# Tuning an antibody Fv against a Clostridium rhodanese domain-containing protein

Target, a rhodanese domain-containing protein from Clostridium: MSMGKISAEELRRKMDGNEKLVILDLRDEQAYREGHIEGAILISLSDISHDIEDIVQNKDETVCVYCYSGNKSARAAMMLEYLDYSNVCDLGGITNWSYDLKK

Starting Fv: VH: EVQLVQSGAEVKKPGSSVKVSCKASGGIFIFSLISWVRQAPGQGLEWMGVINLLSEEINYAQKFQGRVTITADESTSTAYMELSSLRSEDTAVYYCARTPLAKGKAISWGQGTLVTVSS VL: NFMLTQPHSVSESPGKTVTISCTRSSGSIRSNDVQWYQQRPGSAPTTVIYENNKRPSGVPDRFSGSIDSSSNSASLTISGLKTEDEADYYCQSYERSTFAVVFGGGTKLTVL

Predicted complex (target, then binder):
């Protein structure tokens, strides 16, 4: 198993360095519209297995996930690794994010 | 390959309830949809409902809404279907079927559980 | 919701080819994957086709599946028919948003 946690500081650094990465927001649409991490793509946990390969075709690309509190993001990370995504990062809950949000 | 083993046959009286279990082995249990399907004697397959074990979302066929309850226990890799207020027309073989959440993998079926509702 | 319509029965001789149709009543046949199940008398269904045209391990390549957008239908084709192919066959698809499952009414295949 190669599930990795990522801190808000590490994720911010990757974003500031313009690293190629995909950020997935597992919350609901209302929460997303009220504020989300810059560039995050809204996708539900139930849609990951069906939709992720169309969203992130390169399985070596870094995929970071977050949710409200961390429970769903851990499950999402496990599913992504099961689907052979090689660089999966779990931020946990958005409460771990101390930087600006986009609307 | 995922195998599904269901609980044994049951004989029930009208008005009672039945709970059928479906134990999965092989694969990863939470990466599954579990559907419940029944087949009355001489009839086709009739979908009753589904649980997405990853998201925990549950959907029931309208015909069974209010009478069917689908649950799962991750620690035992077992899904359950309970049908209440049984009638003679509920006599059927009840199947669980597992759809993998990953593409490229086939649906697996349990062996079936005969439920007989006799007056 | 939508319906999947299959012929009630089909028959054909050993060694020949049969095609069983499955027509979707509303929405596109391409919207969700189609599965095909074989059920012999007294047995649970088994999967012979999934994701429109894929065979599970152990299913002979004489079983094939296809979809046709113009007729809004799926087909199961069995070539080189054997007496052991005599069974009921069901097509199945989904409503994607709810994962609700829809079965066709089933087709009894007789091999004479």
């Amino acid at each position: 198993m190669s599930m990795g946690k990522i801190s808000a500081e590490e994720l911010r650094r990757k974003m500031d360095g313009n690293e190629k990465l995909v950020i997935l927001d597992l919350r609901d649409e209302q929460a997303y519209r009220e504020g989300h991490i810059e560039g995050a793509i809204l996708i539900s946990l139930s849609d990951i297995s069906h939709d992720i390969e169309d969203i992130v075709q390169n399985k070596d690309e870094t995929v970071c996930v977050y949710c409200y509190s961390g429970n769903k993001s851990a499950r999402a990370a496990m599913m992504l690794e099961y689907l052979d995504y090689s660089n999966v990062c779990d931020l946990g809950g958005i409460t771990n994010w101390s930087y600006d949000l986009k609307k | 390959e995922v195998q599904l083993v269901q609980s044994g046959a049951e004989v029930k009286k009208p008005g009672s309830s039945v709970k059928v279990s479906c134990k999965a082995s092989g694969g990863i249990f939470i990466f599954s949809l579990i559907s419940w399907v029944r087949q009355a004697p001489g009839q086709g397959l009739e979908w009753m409902g589904v649980i997405n074990l990853l998201s925990e979302e549950i959907n029931y066929a309208q015909k069974f809404q209010g009478r069917v309850t689908i649950t799962a226990d991750e620690s035992t890799s077992t899904a359950y279907m309970e049908l209440s207020s049984l009638r003679s027309e509920d006599t059927a073989v009840y199947y669980c079927a597992r759809t993998p959440l990953a593409k490229g993998k086939a649906i697996s079926w349990g062996q079936g559980t005969l439920v007989t509702v006799s007056s | 919701n939508f319906m999947l319509t299959q012929p009630h029965s089909v028959s054909e001789s050993p060694g020949k080819t049969v095609t069983i149709s499955c027509t979707r009543s509303s929405g596109s046949i391409r919207s969700n994957d189609v599965q095909w199940y074989q059920q012999r008398p007294g047995s649970a269904p088994t999967t012979v086709i999934y994701e429109n045209n894929k065979r599970p391990s152990g299913v002979p390549d004489r079983f094939s599946g296809s979809i046709d957008s113009s007729s809004n239908s799926a087909s199961l084709t069995i070539s080189g028919l054997k007496t052991e192919d005599e069974a009921d066959y069901y097509c199945q698809s989904y409503e994607r948003s709810t994962f609700a499952v829809v079965f066709g009414g089933g087709t009894k295949l007789t091999v004479l």

The site is helical. Target residues Leu45, Met78, Met79 and Tyr82 offer a largely hydrophobic surface, accompanied by Arg75 and a polar stretch from Ser46 to Asp51. Antibody residues carry H: or L: for the heavy or light chain and are numbered sequentially along each; target residues have no prefix.

All structures and binding effects here are computed rather than observed. Each mutant is compared with the parent sequence, the best design so far.

## H:E57D/H:K105S

Problem: H:Glu57 only grazes Ser46, and H:Lys105 only grazes Tyr82. Is H:E57D/H:K105S a tighter or a looser binder than the parent sequence?

Solution: Tighter, by prediction, and both mutations are kept. H:Asp57 still grazes Ser46, while H:Ser105 makes no lasting contact. These contacts do not explain the gain.

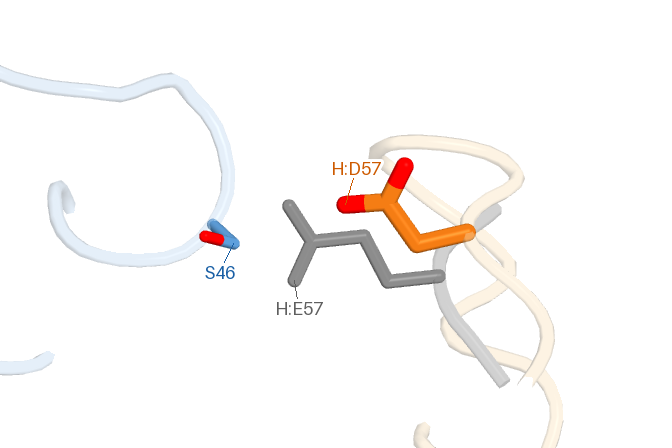
H:E57D beside Ser46, with the old side chain gray, the new one orange and the target blue. In every panel, a dashed line is a polar contact in that particular model; the text follows the consensus of the predictions, so the two can differ.

## L:F99M

Problem: L:Phe99, in CDR-L3, rests against Ser46. Is L:F99M likely to hurt the interaction?

Solution: No, it is predicted to help, and it joins the parent sequence. L:Met99 has no persistent target contact. A bulky ring may suit this polar edge poorly, but no new interaction accounts for the improvement.

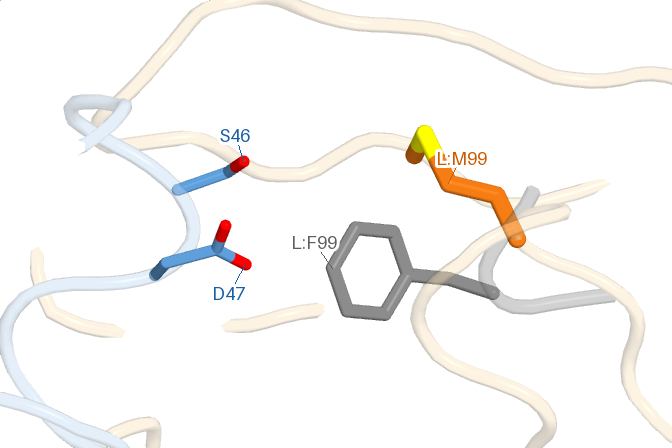
L:F99M with Ser46 and Asp47.

## H:F31K/H:L54D

Problem: H:Phe31, in CDR-H1, lies against Met78, Met79 and Tyr82. H:Leu54, in CDR-H2, contacts Leu45, Arg75 and Met79, and its backbone hydrogen-bonds to Arg75. Does H:F31K/H:L54D send binding up, down or leave it flat?

Solution: Far down in the prediction, with no reliable binding pose. Placing two charges against a hydrophobic surface is probably costly, though their effects cannot be separated.

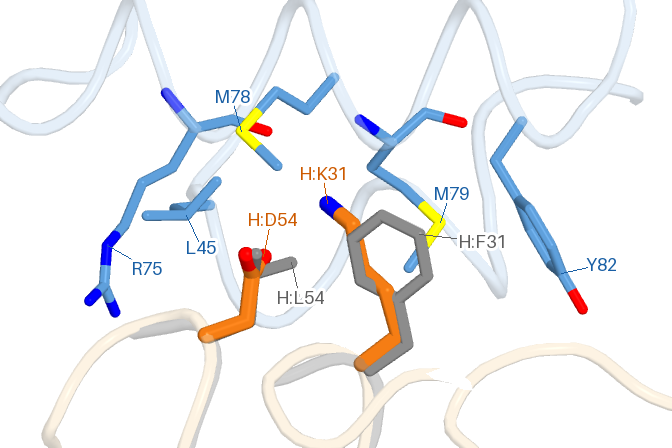
H:F31K/H:L54D laid onto the parent's pose, with Leu45, Arg75, Met78, Met79 and Tyr82.

## H:L53D

Problem: H:Leu53 hydrogen-bonds to Arg75 through its backbone. Is H:L53D a gain-of-affinity mutation?

Solution: No, it reduces predicted affinity. H:Asp53 keeps the backbone bond but gains no salt bridge, and H:Leu101 loses its packing against Met79. The leucine may help indirectly by supporting the arrangement of the loops.

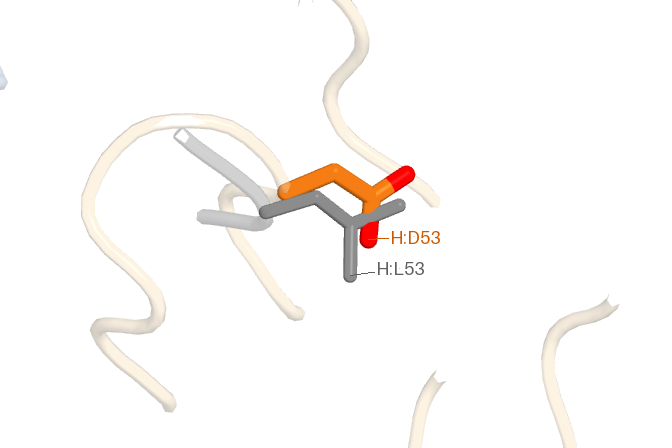
H:L53D, with no target residue near enough to draw.

## H:N52S/H:L53W/H:S55D/H:A102K

Problem: H:Asn52 brushes Ser46, the H:Leu53 backbone bonds to Arg75, and H:Ser55 sits against Leu45 and Ser46. H:Ala102 lightly touches Ser49, Tyr82 and Leu83. Does H:N52S/H:L53W/H:S55D/H:A102K compromise recognition?

Solution: Yes, modelled recognition suffers greatly. H:Lys102 packs against Tyr82 and pairs with Asp84, but H:Ser52 and H:Trp53 make no stable contact, and H:Asp55 merely skims Ser46. H:Ile30 loses Met78, while L:Arg96 loses its Asp47 salt bridge and His50 hydrogen bond. One new charge pair apparently cannot offset such widespread disruption.

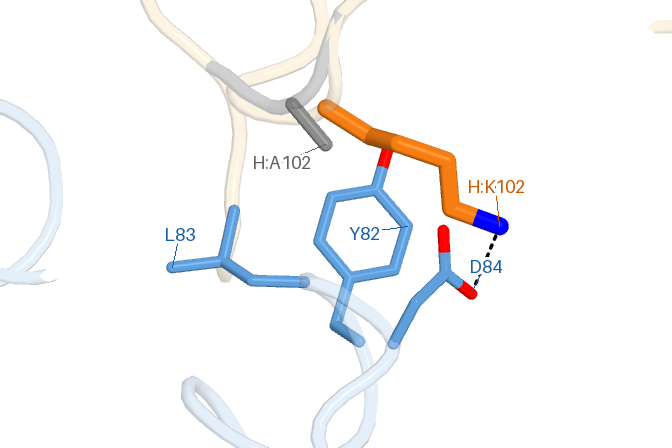
H:A102K with Tyr82, Leu83 and Asp84, the parent laid onto the mutant's pose.

## H:N52H/H:E56R/L:D33P/L:R96H

Problem: H:Asn52 brushes Ser46, H:Glu56 packs and forms a salt bridge with Arg75, and L:Asp33 has no regular contact. L:Arg96 pairs with Asp47 and Asp51, and both packs against and hydrogen-bonds to His50. Would H:N52H/H:E56R/L:D33P/L:R96H be a gain or a loss for binding?

Solution: A predicted gain, and all four mutations carry forward. H:His52 packs against Ser46 and hydrogen-bonds to its backbone. L:His96 hydrogen-bonds to Asp47 and rests on His50, while L:Pro33 stays out of steady contact.

The histidines may fit the polar stretch well enough to offset several apparent costs: H:Arg56 puts positive charge near Arg75, H:Ile30 loses Met78, and H:Leu101 loses its backbone bond to Ser49. No single mutation can take the credit.

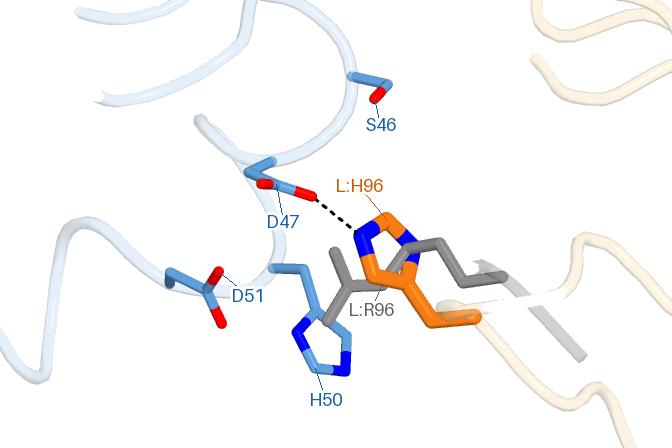
L:R96H with Ser46, Asp47, His50 and Asp51.

## H:R56W/H:A102L

Problem: H:Arg56 sits near the like-charged Arg75, and H:Ala102 packs against Tyr82. Does H:R56W/H:A102L bind more tightly or more loosely?

Solution: More loosely, as modelled. H:Trp56 lies against Lys72 and Arg75, and H:Leu102 reaches Met79, Tyr82 and Leu83, but H:His52 loses its bond to the Ser46 backbone. The added bulk may shift the antibody enough to spoil that polar fit.

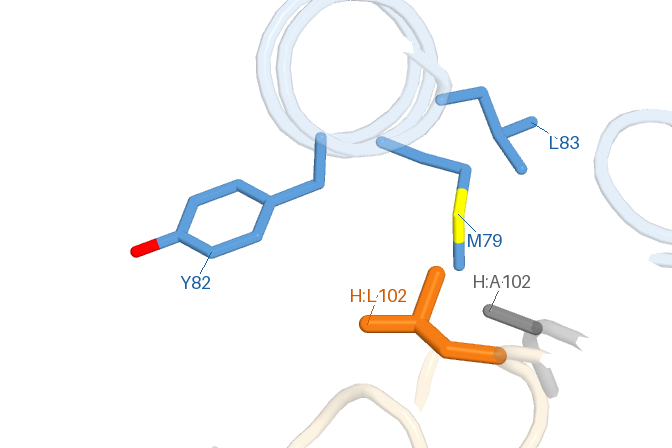
H:A102L with Met79, Tyr82 and Leu83.

## H:L54E

Problem: H:Leu54 nestles among Leu45, Arg75 and Met79. Is H:L54E likely to hurt the interaction?

Solution: Yes, the predicted damage is large. H:Glu54 retains Leu45, Met79 and the backbone bond to Arg75, but neither packs against that arginine nor forms a salt bridge with it. The likely cost is stripping water from a carboxylate among hydrophobic neighbours.

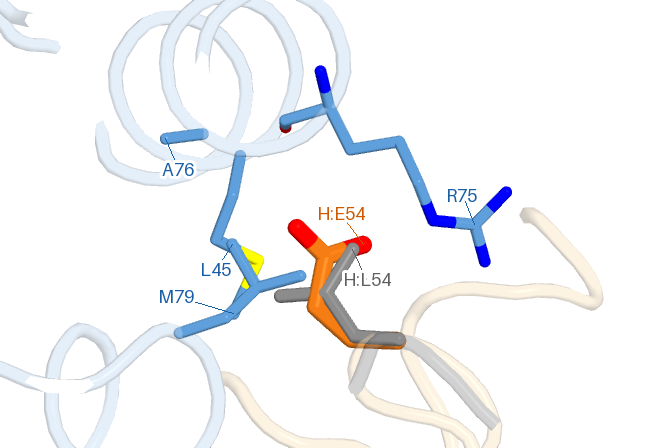
H:L54E with Leu45, Arg75, Ala76 and Met79.

## H:I28L/H:F31R/H:L101H/H:A102L

Problem: H:Ile28 and H:Ala102 contact Tyr82, H:Leu101 contacts Met79, and H:Phe31 touches both of these plus Met78. Up, down or flat: how does H:I28L/H:F31R/H:L101H/H:A102L affect binding?

Solution: Computed binding goes sharply down, and no dependable pose emerges. Arginine and histidine plausibly make this face too polar, although any of the four mutations could contribute.

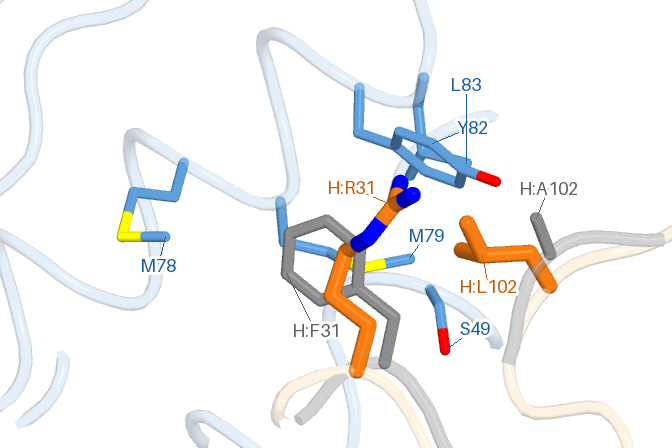
H:F31R/H:A102L laid onto the parent's pose, with Ser49, Met78, Met79, Tyr82 and Leu83.

## H:L101V

Problem: H:Leu101, in CDR-H3, leans on Met79. Does H:L101V raise affinity?

Solution: No, predicted affinity falls. H:Val101 touches Ser49 and Met79 and makes a backbone bond to Ser49, but H:His52 loses its Ser46 hydrogen bond and H:Ala102 its Tyr82 packing. Accommodating the shorter, branched side chain may displace these other contacts.

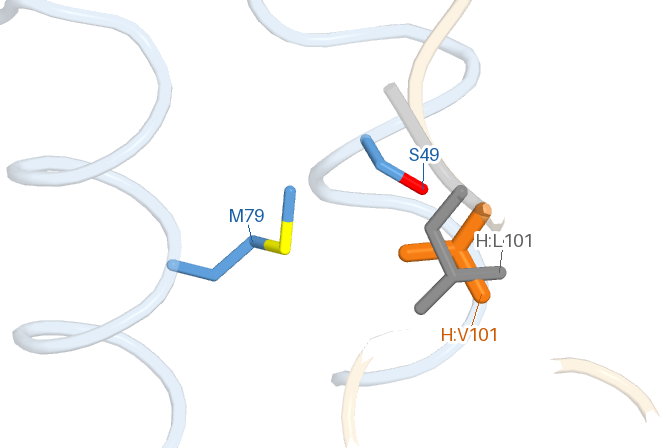
H:L101V with Ser49 and Met79.

## H:F31Y

Problem: H:Phe31 covers Met78, Met79 and Tyr82. Does adding a hydroxyl through H:F31Y compromise recognition?

Solution: Yes, severely, according to the prediction. H:Tyr31 keeps Met79 and Tyr82 but trades packing against Met78 for a hydrogen bond to its backbone. That bond probably fails to repay the cost of fitting a polar group into a snug hydrophobic spot.

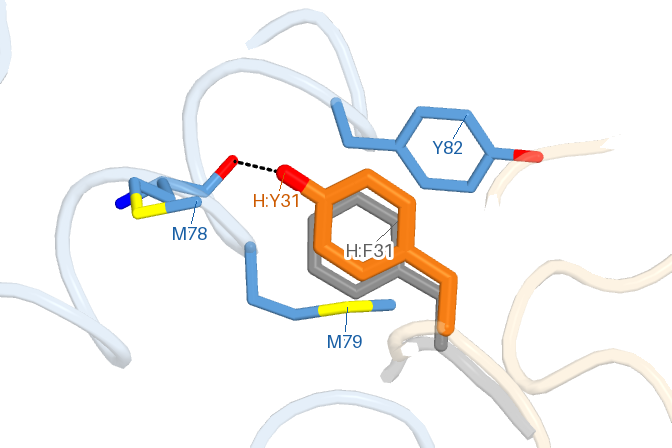
H:F31Y with Met78, Met79 and Tyr82.

## H:H52N/L:H96I

Problem: H:His52 packs against Ser46 and bonds to its backbone, while L:His96 bonds to Asp47 and rests on His50. Would H:H52N/L:H96I be a gain or a loss?

Solution: A large predicted loss. H:Asn52 only skims Ser46, and L:Ile96 keeps His50 but cannot bond to Asp47. H:Leu101 swaps Met79 packing for a backbone bond to Ser49. This suggests that the histidines' hydrogen bonds matter, without showing which matters more.

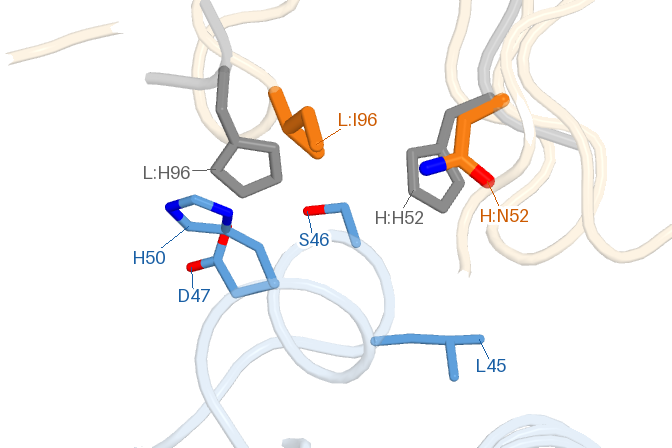
H:H52N/L:H96I with Leu45, Ser46, Asp47 and His50.

## H:F31I/L:H96Q

Problem: H:Phe31 spans Met78, Met79 and Tyr82, and L:His96 engages Asp47 and His50. Is H:F31I/L:H96Q a tighter or a looser binder?

Solution: Much looser, as computed. H:Ile31 holds Met79 and Tyr82 but loses Met78, which H:Ile30 picks up. L:Gln96 packs against and hydrogen-bonds to His50, giving up Asp47. Losing the broad phenyl ring, the Asp47 bond or both may be responsible.

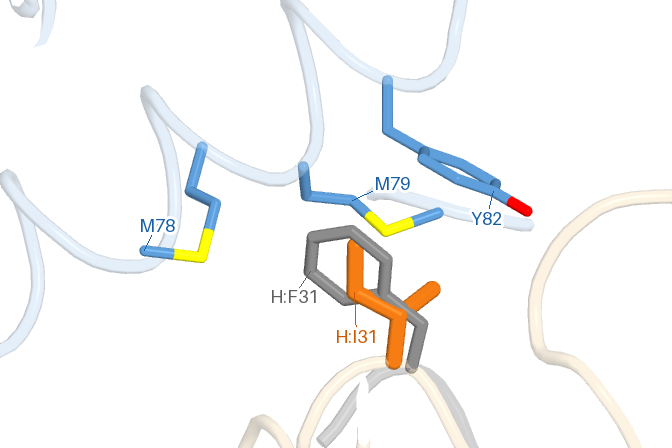
H:F31I with Met78, Met79 and Tyr82.

## H:F31I/H:L54Y/H:S55H/H:A102V

Problem: H:Phe31 and H:Leu54 together cover Leu45, Arg75, Met78, Met79 and Tyr82. H:Ser55 meets Leu45 and Ser46, and H:Ala102 meets Tyr82. Is H:F31I/H:L54Y/H:S55H/H:A102V likely to hurt the interaction?

Solution: Yes, it is expected to hurt badly, and the pose is too uncertain to assign contacts. Enlarging three side chains while removing the phenyl ring may ruin the shape match.

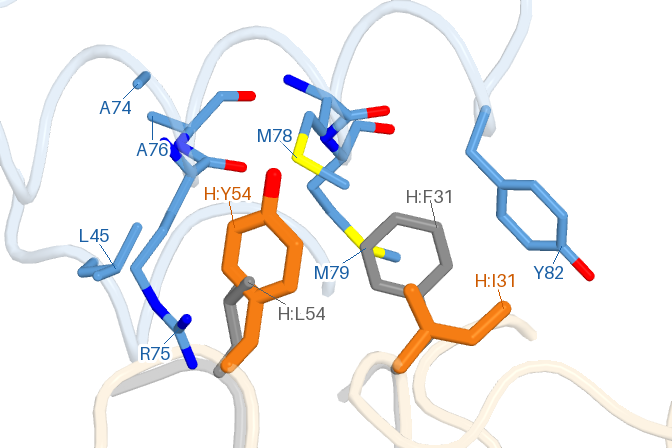
H:F31I/H:L54Y laid onto the parent's pose, with neighbours including Leu45, Arg75, Met78, Met79 and Tyr82.

## H:I30L/H:F31Y/H:R56K/H:L101Y

Problem: H:Ile30 packs against Arg75, with H:Arg56 close to the same residue. H:Phe31 covers Met78, Met79 and Tyr82, and H:Leu101 touches Met79. With H:I30L/H:F31Y/H:R56K/H:L101Y, is binding up, down or flat?

Solution: Predicted binding is far down, with no trustworthy pose. H:F31Y is very costly alone and could suffice to explain this; the other mutations' effects are unresolved.

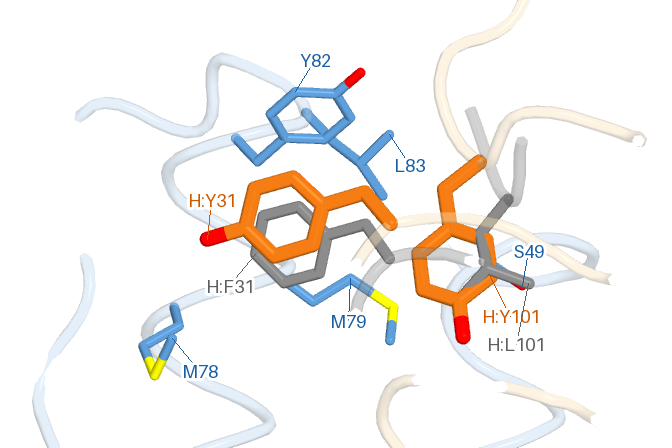
H:F31Y/H:L101Y with Ser49, Met78, Met79, Tyr82 and Leu83.

## What this target wants

The best design overall: VH: EVQLVQSGAEVKKPGSSVKVSCKASGGIFIFSLISWVRQAPGQGLEWMGVIHLLSRDINYAQKFQGRVTITADESTSTAYMELSSLRSEDTAVYYCARTPLAKGSAISWGQGTLVTVSS VL: NFMLTQPHSVSESPGKTVTISCTRSSGSIRSNPVQWYQQRPGSAPTTVIYENNKRPSGVPDRFSGSIDSSSNSASLTISGLKTEDEADYYCQSYEHSTMAVVFGGGTKLTVL

It carries H:N52H/H:E56R/H:E57D/H:K105S/L:D33P/L:R96H/L:F99M and is predicted to bind far better than the start, with a confidently modelled interface.

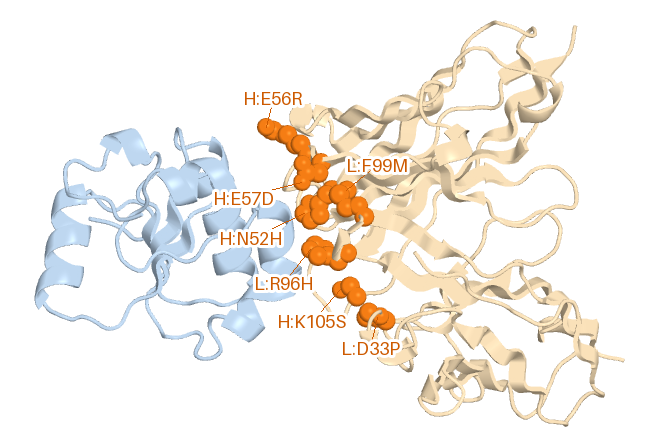
The whole final complex, with the target pale blue, the antibody pale orange and side chains that differ from the start as orange spheres.

The predictions favor a closely fitted hydrophobic centre: H:Phe31 across Met78, Met79 and Tyr82, and H:Leu54 among Leu45, Arg75 and Met79. H:Leu101 supports it at Met79, as do H:Ile28 and the small H:Ala102 at Tyr82. Arg75 is held by the backbones of H:Leu53 and H:Leu54 and a salt bridge from framework H:Glu74. Along the polar stretch, the favored combination is two hydrogen-bonding rings, H:His52 at Ser46 and L:His96 at Asp47 and His50.

The predictions argue against acidic replacements for H:Leu53 or H:Leu54, a hydroxyl on H:Phe31, and shortening H:Leu101 to valine. They also caution against adding bulk merely to gain contacts, since a mutant can touch more of the target and still fare worse when existing interactions give way.